Editing a nanobody against a Bacillota zinc finger protein

The starting design was a 115-residue nanobody that sat against a largely hydrophobic patch of a Bacillota zinc finger protein, using its framework as well as its CDRs. All structures and binding effects here were computed, not measured.

Target: MESKKFICIGCPKGCSLEVQHHEKKIHEISGYNCKIGLKYAETEFTEPKRTITTTVKLKSGLLPFVPVKTRDPVNKEKMFEVMNVIRKLEIESPVKVGDIVVSNIAGTGVDLVCTRNIKRVS

Starting nanobody: QVQLQESGGGLVQAGGSLRLSCAASGSSVRRNQVTWYRQAPGKQREWVATMLPSGQTLYASSVEGRFTLSRDNAKNTVYLQMNSLKPEDTAVYYCNLYENYEDYWGQGTQVTVSS

Computed backbone of the complex, before any changes:
Amino acid sequence: MESKKFICIGCPKGCSLEVQHHEKKIHEISGYNCKIGLKYAETEFTEPKRTITTTVKLKSGLLPFVPVKTRDPVNKEKMFEVMNVIRKLEIESPVKVGDIVVSNIAGTGVDLVCTRNIKRVS
Amino acid sequence: QVQLQESGGGLVQAGGSLRLSCAASGSSVRRNQVTWYRQAPGKQREWVATMLPSGQTLYASSVEGRFTLSRDNAKNTVYLQMNSLKPEDTAVYYCNLYENYEDYWGQGTQVTVSS
Repeated sequence: MESKKFICIGCPKGCSLEVQHHEKKIHEISGYNCKIGLKYAETEFTEPKRTITTTVKLKSGLLPFVPVKTRDPVNKEKMFEVMNVIRKLEIESPVKVGDIVVSNIAGTGVDLVCTRNIKRVS
Repeated sequence: QVQLQESGGGLVQAGGSLRLSCAASGSSVRRNQVTWYRQAPGKQREWVATMLPSGQTLYASSVEGRFTLSRDNAKNTVYLQMNSLKPEDTAVYYCNLYENYEDYWGQGTQVTVSS
């Protein structure tokens, strides 16, 4: 029986949450004061997700990199693979906000999109 | 009506090679992202490799260095060269083409790698 601790971000009190588990099965969740804290602990333990915001190399742009983000949060377990893909990307200018850089990046079901308009130098 | 036809699967011993083909009709492999996925029995579908319209290729870490994508625009076909095959590469391999926010899938081709 293992324990994993979280700080709830669902309210200003920042409740200290504890999840009792065996491997990936939840046996008990404690430390919450409301349904928001309970749900946060369940979601964070079972399927933690994160939005990735970073930059990608841009060829012939007025700026050498373009800011990008995942359109939605991706599984935390996939973050290494997603970052490995992003690190290797190089795209062509011009780009516009919302342009899809890679559809379904690393099989996450989530697109990587540009967050800034950048014009071509030449 | 976009259609994809995978071919080239089969039985091969570990360490062997296969080349898969994804022939498209009704859409262009040059203009659209084409992706290979695989699914082993009882497992979730797994991303393998992606060909971007620019020609840049992206690989899952489990296959990088062993698998190579290429594209023949005249034949409207994307190839997946699979070298140094391992038993864990055994799966049905699916080709996917993404166009105008729609995913198009082939029927899949079986790859079996014996130890």

Numbering runs sequentially along each chain rather than by an antibody scheme. In the binder's framework, W47 lay against the target's helical E81 and V85 and loop residues A106 and G107. Framework Y37 hydrogen-bonded to target N104, the S61 backbone did so to E81, and E64 formed a salt bridge with K88.

In CDR2, L58 nestled against target V85, L89 and V102, and L52 also met V102. Binder Q56 rested on L89 and hydrogen-bonded to the backbone of target K88 and E90. Q33 in CDR1 and Y98 in CDR3 both leaned on target S103, with Q33 also bonding to its backbone. This design was the first baseline.

The first candidate combined L58F and Y59K in CDR2 with Y101P in CDR3. L58 had its hydrophobic partners, Y59 had no lasting contact, and Y101 only grazed target I100. With these edits present, the binder's hold was predicted to loosen sharply. No reliable pose emerged. Phenylalanine may have crowded the leucine's site, or proline may have distorted CDR3, but the effects could not be separated.

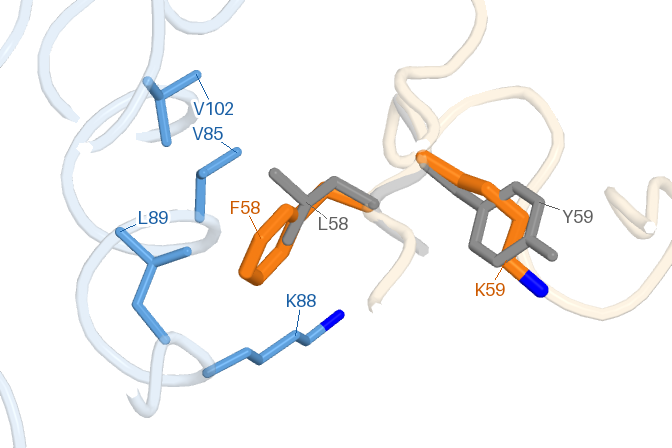
L58F and Y59K laid onto the baseline pose near target V85, K88, L89 and V102, with old side chains gray, new ones orange and target residues blue. The close-ups each come from a single predicted structure, whose polar contacts are dashed; only those that persist from model to model count as bonds in the text.

Next came N100R, at a CDR3 asparagine with no consistent target contact. Carrying it, the binder was expected to attach more firmly. The arginine found no regular partner either, so the contacts did not explain the gain. N100R joined the baseline, in which binder Y98 and Y101 both lay against target I100.

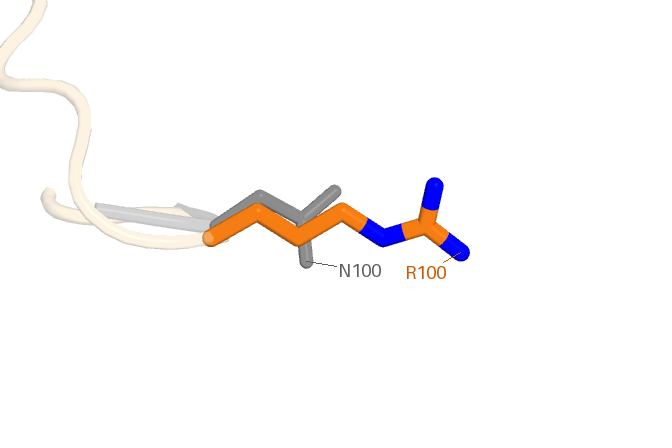
N100R, with no target residue close enough to draw.

The following candidate carried L52R, L58Y and Y101P. The leucines shared target V102, L58 also met V85 and L89, and Y101 covered I100. The model said these edits greatly weakened the interface, and it could not place the binder with confidence. A charge and a bulky polar ring plausibly suited this aliphatic patch poorly, though the proline may have contributed.

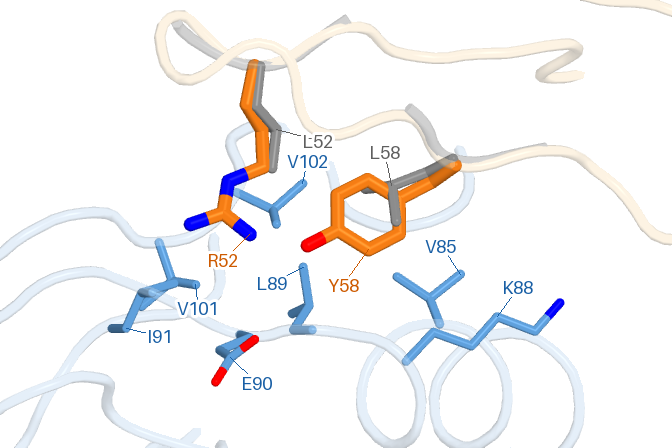
L58Y and L52R laid onto the baseline pose near target V85, L89, I91 and V102.

R30S in CDR1 was then tried with Y98F and D103N in CDR3. Of the old residues, only Y98 steadily touched the target, at I100 and S103. With this set, predicted affinity increased. F98 kept both contacts, while binder S30 and N103 stayed uninvolved. Dropping the hydroxyl may have suited the neighboring isoleucine, but two charges were removed too, so no single edit earned the credit. All three entered the baseline.

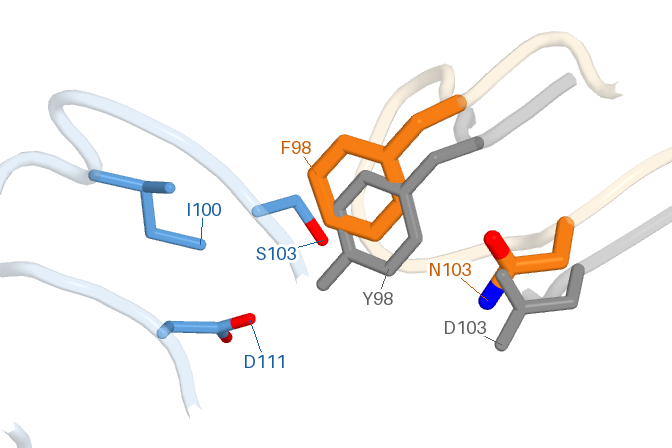
Y98F and D103N with target I100, S103 and D111.

F98Q with Y101W changed both rings lying on target I100, of which F98 also touched S103. The predicted binding verdict was unfavorable. The pose shifted, Q98 kept only S103, and W101 made no stable contact. Leaving I100 without its hydrophobic cover was a likely cost.

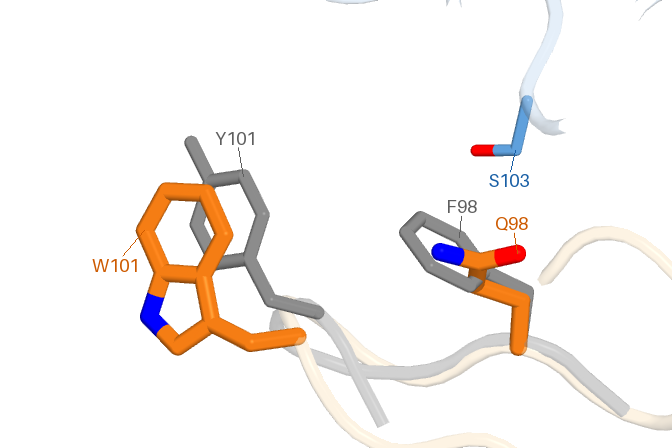
F98Q and Y101W near target S103, with the old binder laid onto the new pose.

Another candidate paired L58Q, at the leucine facing target V85, L89 and V102, with F98Y, at the ring facing I100 and S103. The modelled hold loosened drastically, leaving no trustworthy pose. Earlier baselines had accommodated Y98, so suspicion fell mainly on placing a polar amide among hydrophobic side chains.

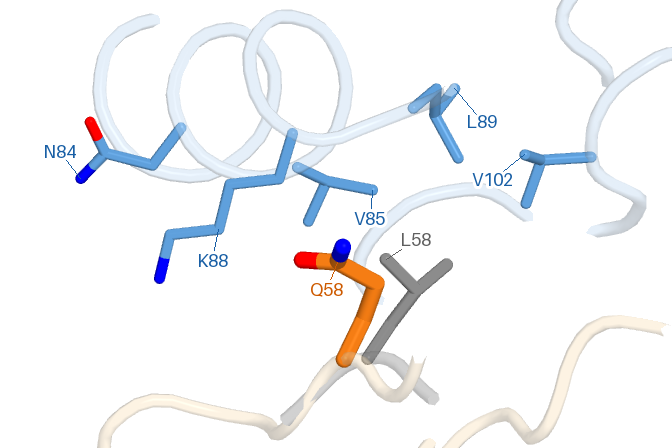
L58Q with target N84, V85, K88, L89 and V102.

Y101T, tested alone, replaced a tyrosine that rested on target I100. The binder was predicted to attach with about equal firmness. Threonine lost the contact, suggesting that this ring contributed little while F98 remained. The baseline kept Y101.

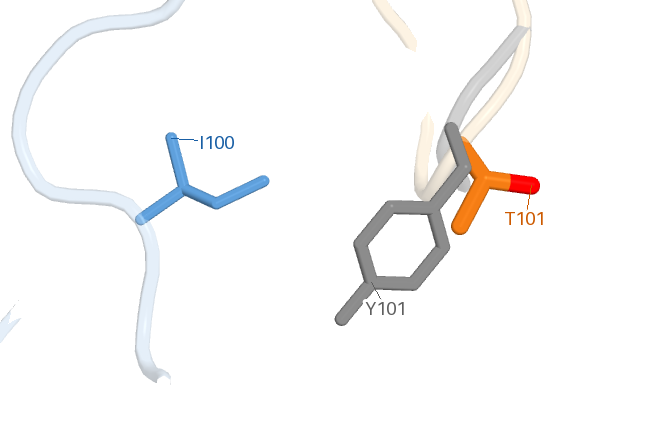
Y101T beside target I100.

L58A, also alone, shortened the side chain that met target V85, L89 and V102. According to the model, it severely weakened the interface, and no dependable pose was found. This isolated position 58 as critical. A methyl group probably could not fill the space where leucine linked the target's helix and loops.

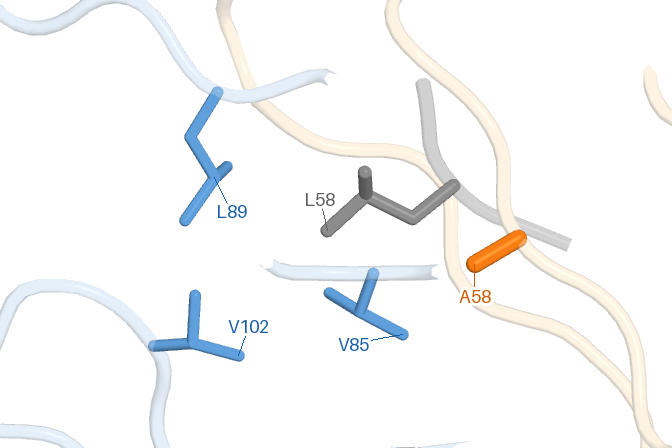
L58A with target V85, L89 and V102.

L52I changed the branching of the CDR2 leucine resting on target V102. Predicted affinity stayed roughly put. Isoleucine lightly brushed target L89, V101 and V102, apparently trading one solid contact for several faint ones of similar worth. The baseline was unchanged.

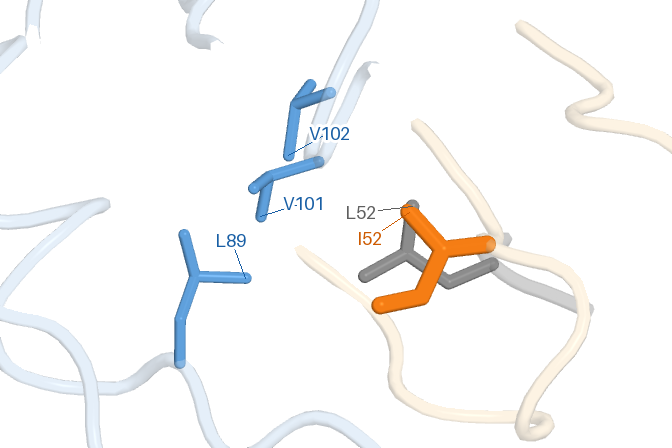
L52I with target L89, V101 and V102.

L58R, F98L and Y101G together replaced the leucine on target V85, L89 and V102 and both rings on I100, including the one reaching S103. The computed verdict was strongly unfavorable. The binder took a different pose, with R58 against target K96 and salt-bridged to D99, L98 against E90 and I91, and G101 in a backbone-to-backbone hydrogen bond with K88. These new contacts evidently did not make up for the original hydrophobic fit.

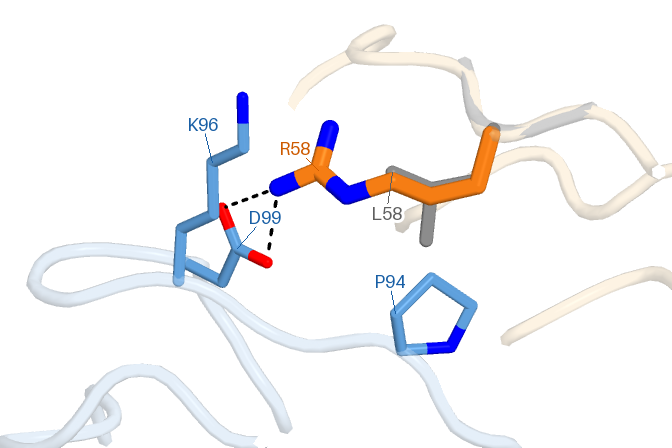
L58R near target P94, K96 and D99, with the old binder laid onto the new pose.

L58S came with Y101K, again altering the contacts with the target's V85, L89 and V102 cluster and with I100. The hold was predicted to become far looser, and the binder's placement was uncertain. Since alanine alone had failed at 58 and threonine had been tolerated at 101, the small polar serine was the likelier cause.

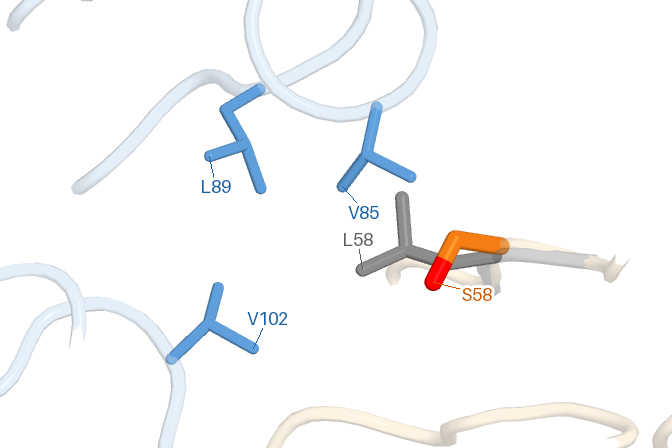
L58S laid onto the baseline pose beside target V85, L89 and V102.

The next candidate had Q33E, F98Y and E102R. Q33 had bonded to the backbone of target S103, F98 had touched I100 and S103, and binder E102 had no regular partner. The binder was expected to attach much less firmly. E33 kept the backbone bond, added another hydrogen bond to S103 and met target V102, while Y98 lost I100 and R102 remained unpartnered. That loss, or the cost of partly burying a carboxylate, may have outweighed the extra bond.

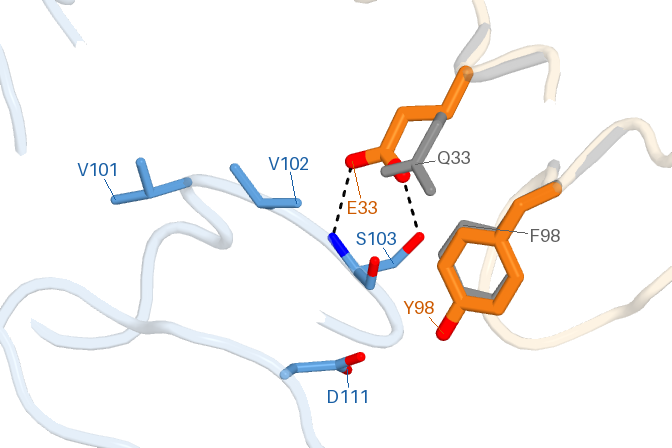
Q33E and F98Y near target V101, V102, S103 and D111, with the old binder laid onto the new pose.

Q33E then appeared with Q56N and N103S. Q33 had engaged the backbone of target S103, Q56 had engaged that of K88 and E90 while touching L89, and binder N103 had been free. The model indicated a much weaker interface and gave no convincing pose. Asparagine may have been too short for those backbone bonds, and glutamate lacks glutamine's side-chain donor, but neither edit was tested alone.

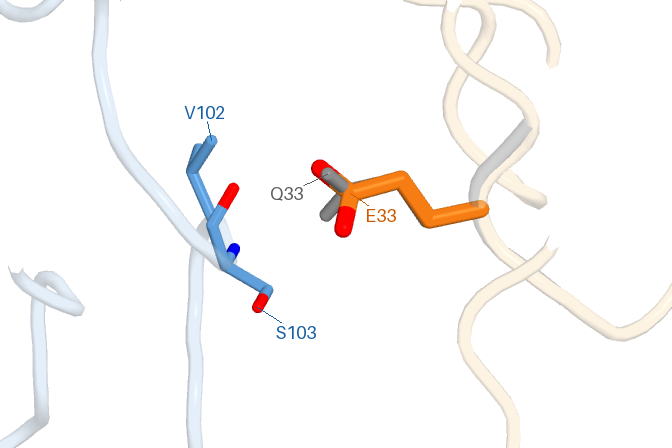
Q33E laid onto the baseline pose beside target V102 and S103.

Q33P, L52Y and F98Y altered the residues that met target S103, V102, and I100 with S103, respectively. Predicted affinity fell steeply, with no pose worth interpreting. Proline could not offer glutamine's hydrogen bond, and tyrosine may have been too large at 52, so several explanations remained.

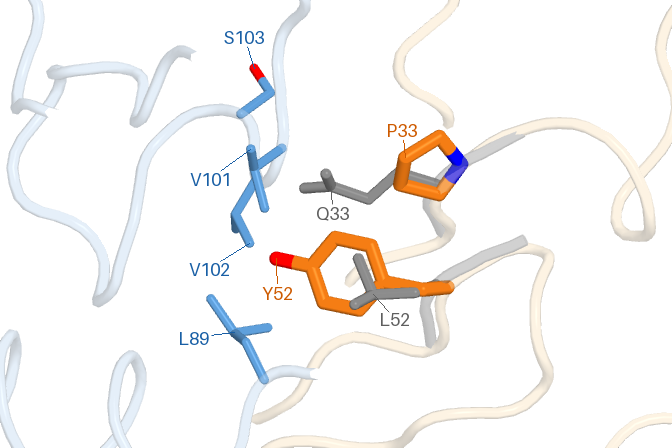
L52Y and Q33P laid onto the baseline pose near target L89, V101, V102 and S103.

L58A with F98L shrank both the leucine on target V85, L89 and V102 and the ring on I100 and S103. The modelled verdict was heavily unfavorable, and the binder found no well-defined position. L58A had done as much by itself, so this said little about F98L.

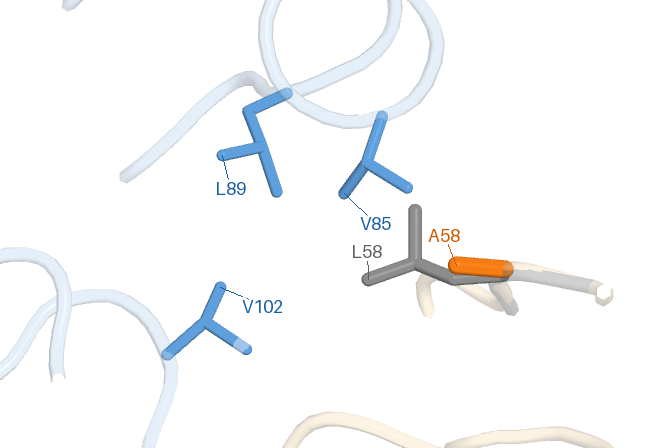
L58A laid onto the baseline pose beside target V85, L89 and V102.

L52I was then paired with T57P. L52 had rested on target V102, while T57, between Q56 and L58 in CDR2, had no persistent contact. The hold was predicted to tighten. I52 lightly touched target L89, E90, I91, V101 and V102, and P57 made no steady contact. Since L52I alone had been neutral, the gain pointed to the proline or to the pairing, perhaps through stiffening the backbone between two interface residues. Both edits joined the baseline.

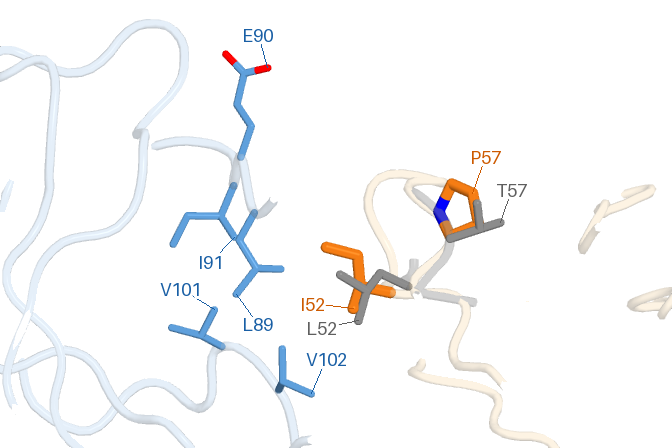
L52I and T57P with target L89, E90, I91, V101 and V102.

Q33L with F98Y changed the glutamine bonded to target S103 and the ring touching I100 and S103. The binder was expected to attach far less firmly, and no credible pose resulted. Leucine's side chain cannot hydrogen-bond, which was a plausible reason, although the restored hydroxyl at 98 could have shared the blame.

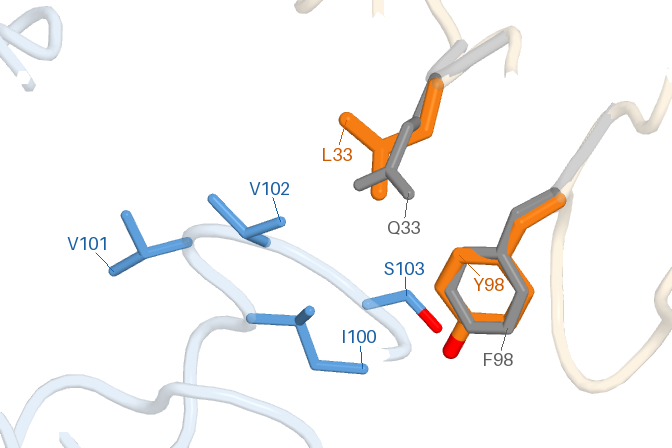
F98Y and Q33L laid onto the baseline pose near target I100, V101, V102 and S103.

F98L alone replaced the ring on target I100 and S103 with an aliphatic side chain. In the model, it weakened the interface greatly. L98 only skimmed S103, and binder Y101 also lost I100, although binder S61 gained a hydrogen bond to target E81. Hydrophobicity alone seemed insufficient here, and the ring's reach and flat face probably mattered.

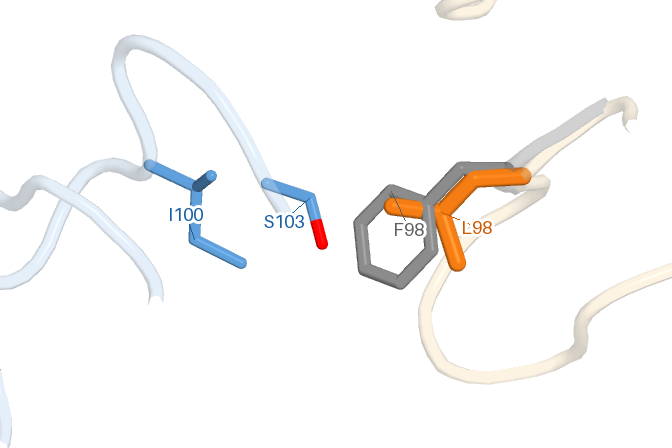
F98L with target I100 and S103.

The best design overall was the baseline carrying R30S, L52I, T57P, Y98F, N100R and D103N. It was predicted to bind far better than the start, with a confidently modelled interface.

Final nanobody: QVQLQESGGGLVQAGGSLRLSCAASGSSVSRNQVTWYRQAPGKQREWVATMIPSGQPLYASSVEGRFTLSRDNAKNTVYLQMNSLKPEDTAVYYCNLFERYENYWGQGTQVTVSS

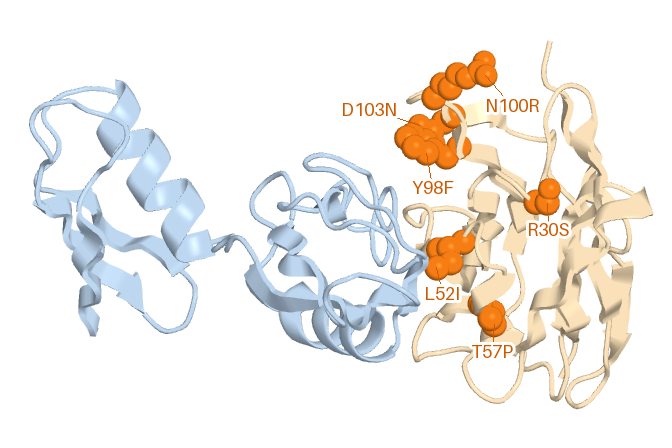
The final complex, with the target pale blue, the binder pale orange and side chains that differ from the start as orange spheres.

For this target, the predictions favor leucine at binder position 58, against target V85 and L89, and an aromatic ring at 98, against I100 and S103, with phenylalanine in the best design. Every candidate that replaced L58 fared far worse, though only alanine was tested alone. They also favor keeping the neutral Q33 and Q56 for bonds to the target backbone, on evidence from combined edits. Framework Y37, W47 and E64 retained their contacts but were never varied.

Position 52 accepted leucine or isoleucine, position 101 could lose its ring, and R100 and P57 (alongside I52) were favored without steady target contacts. The predictions argue against small, polar, charged or aromatic residues at 58, losing the ring at 98, and trading hydrophobic fit for extra hydrogen bonds or salt bridges.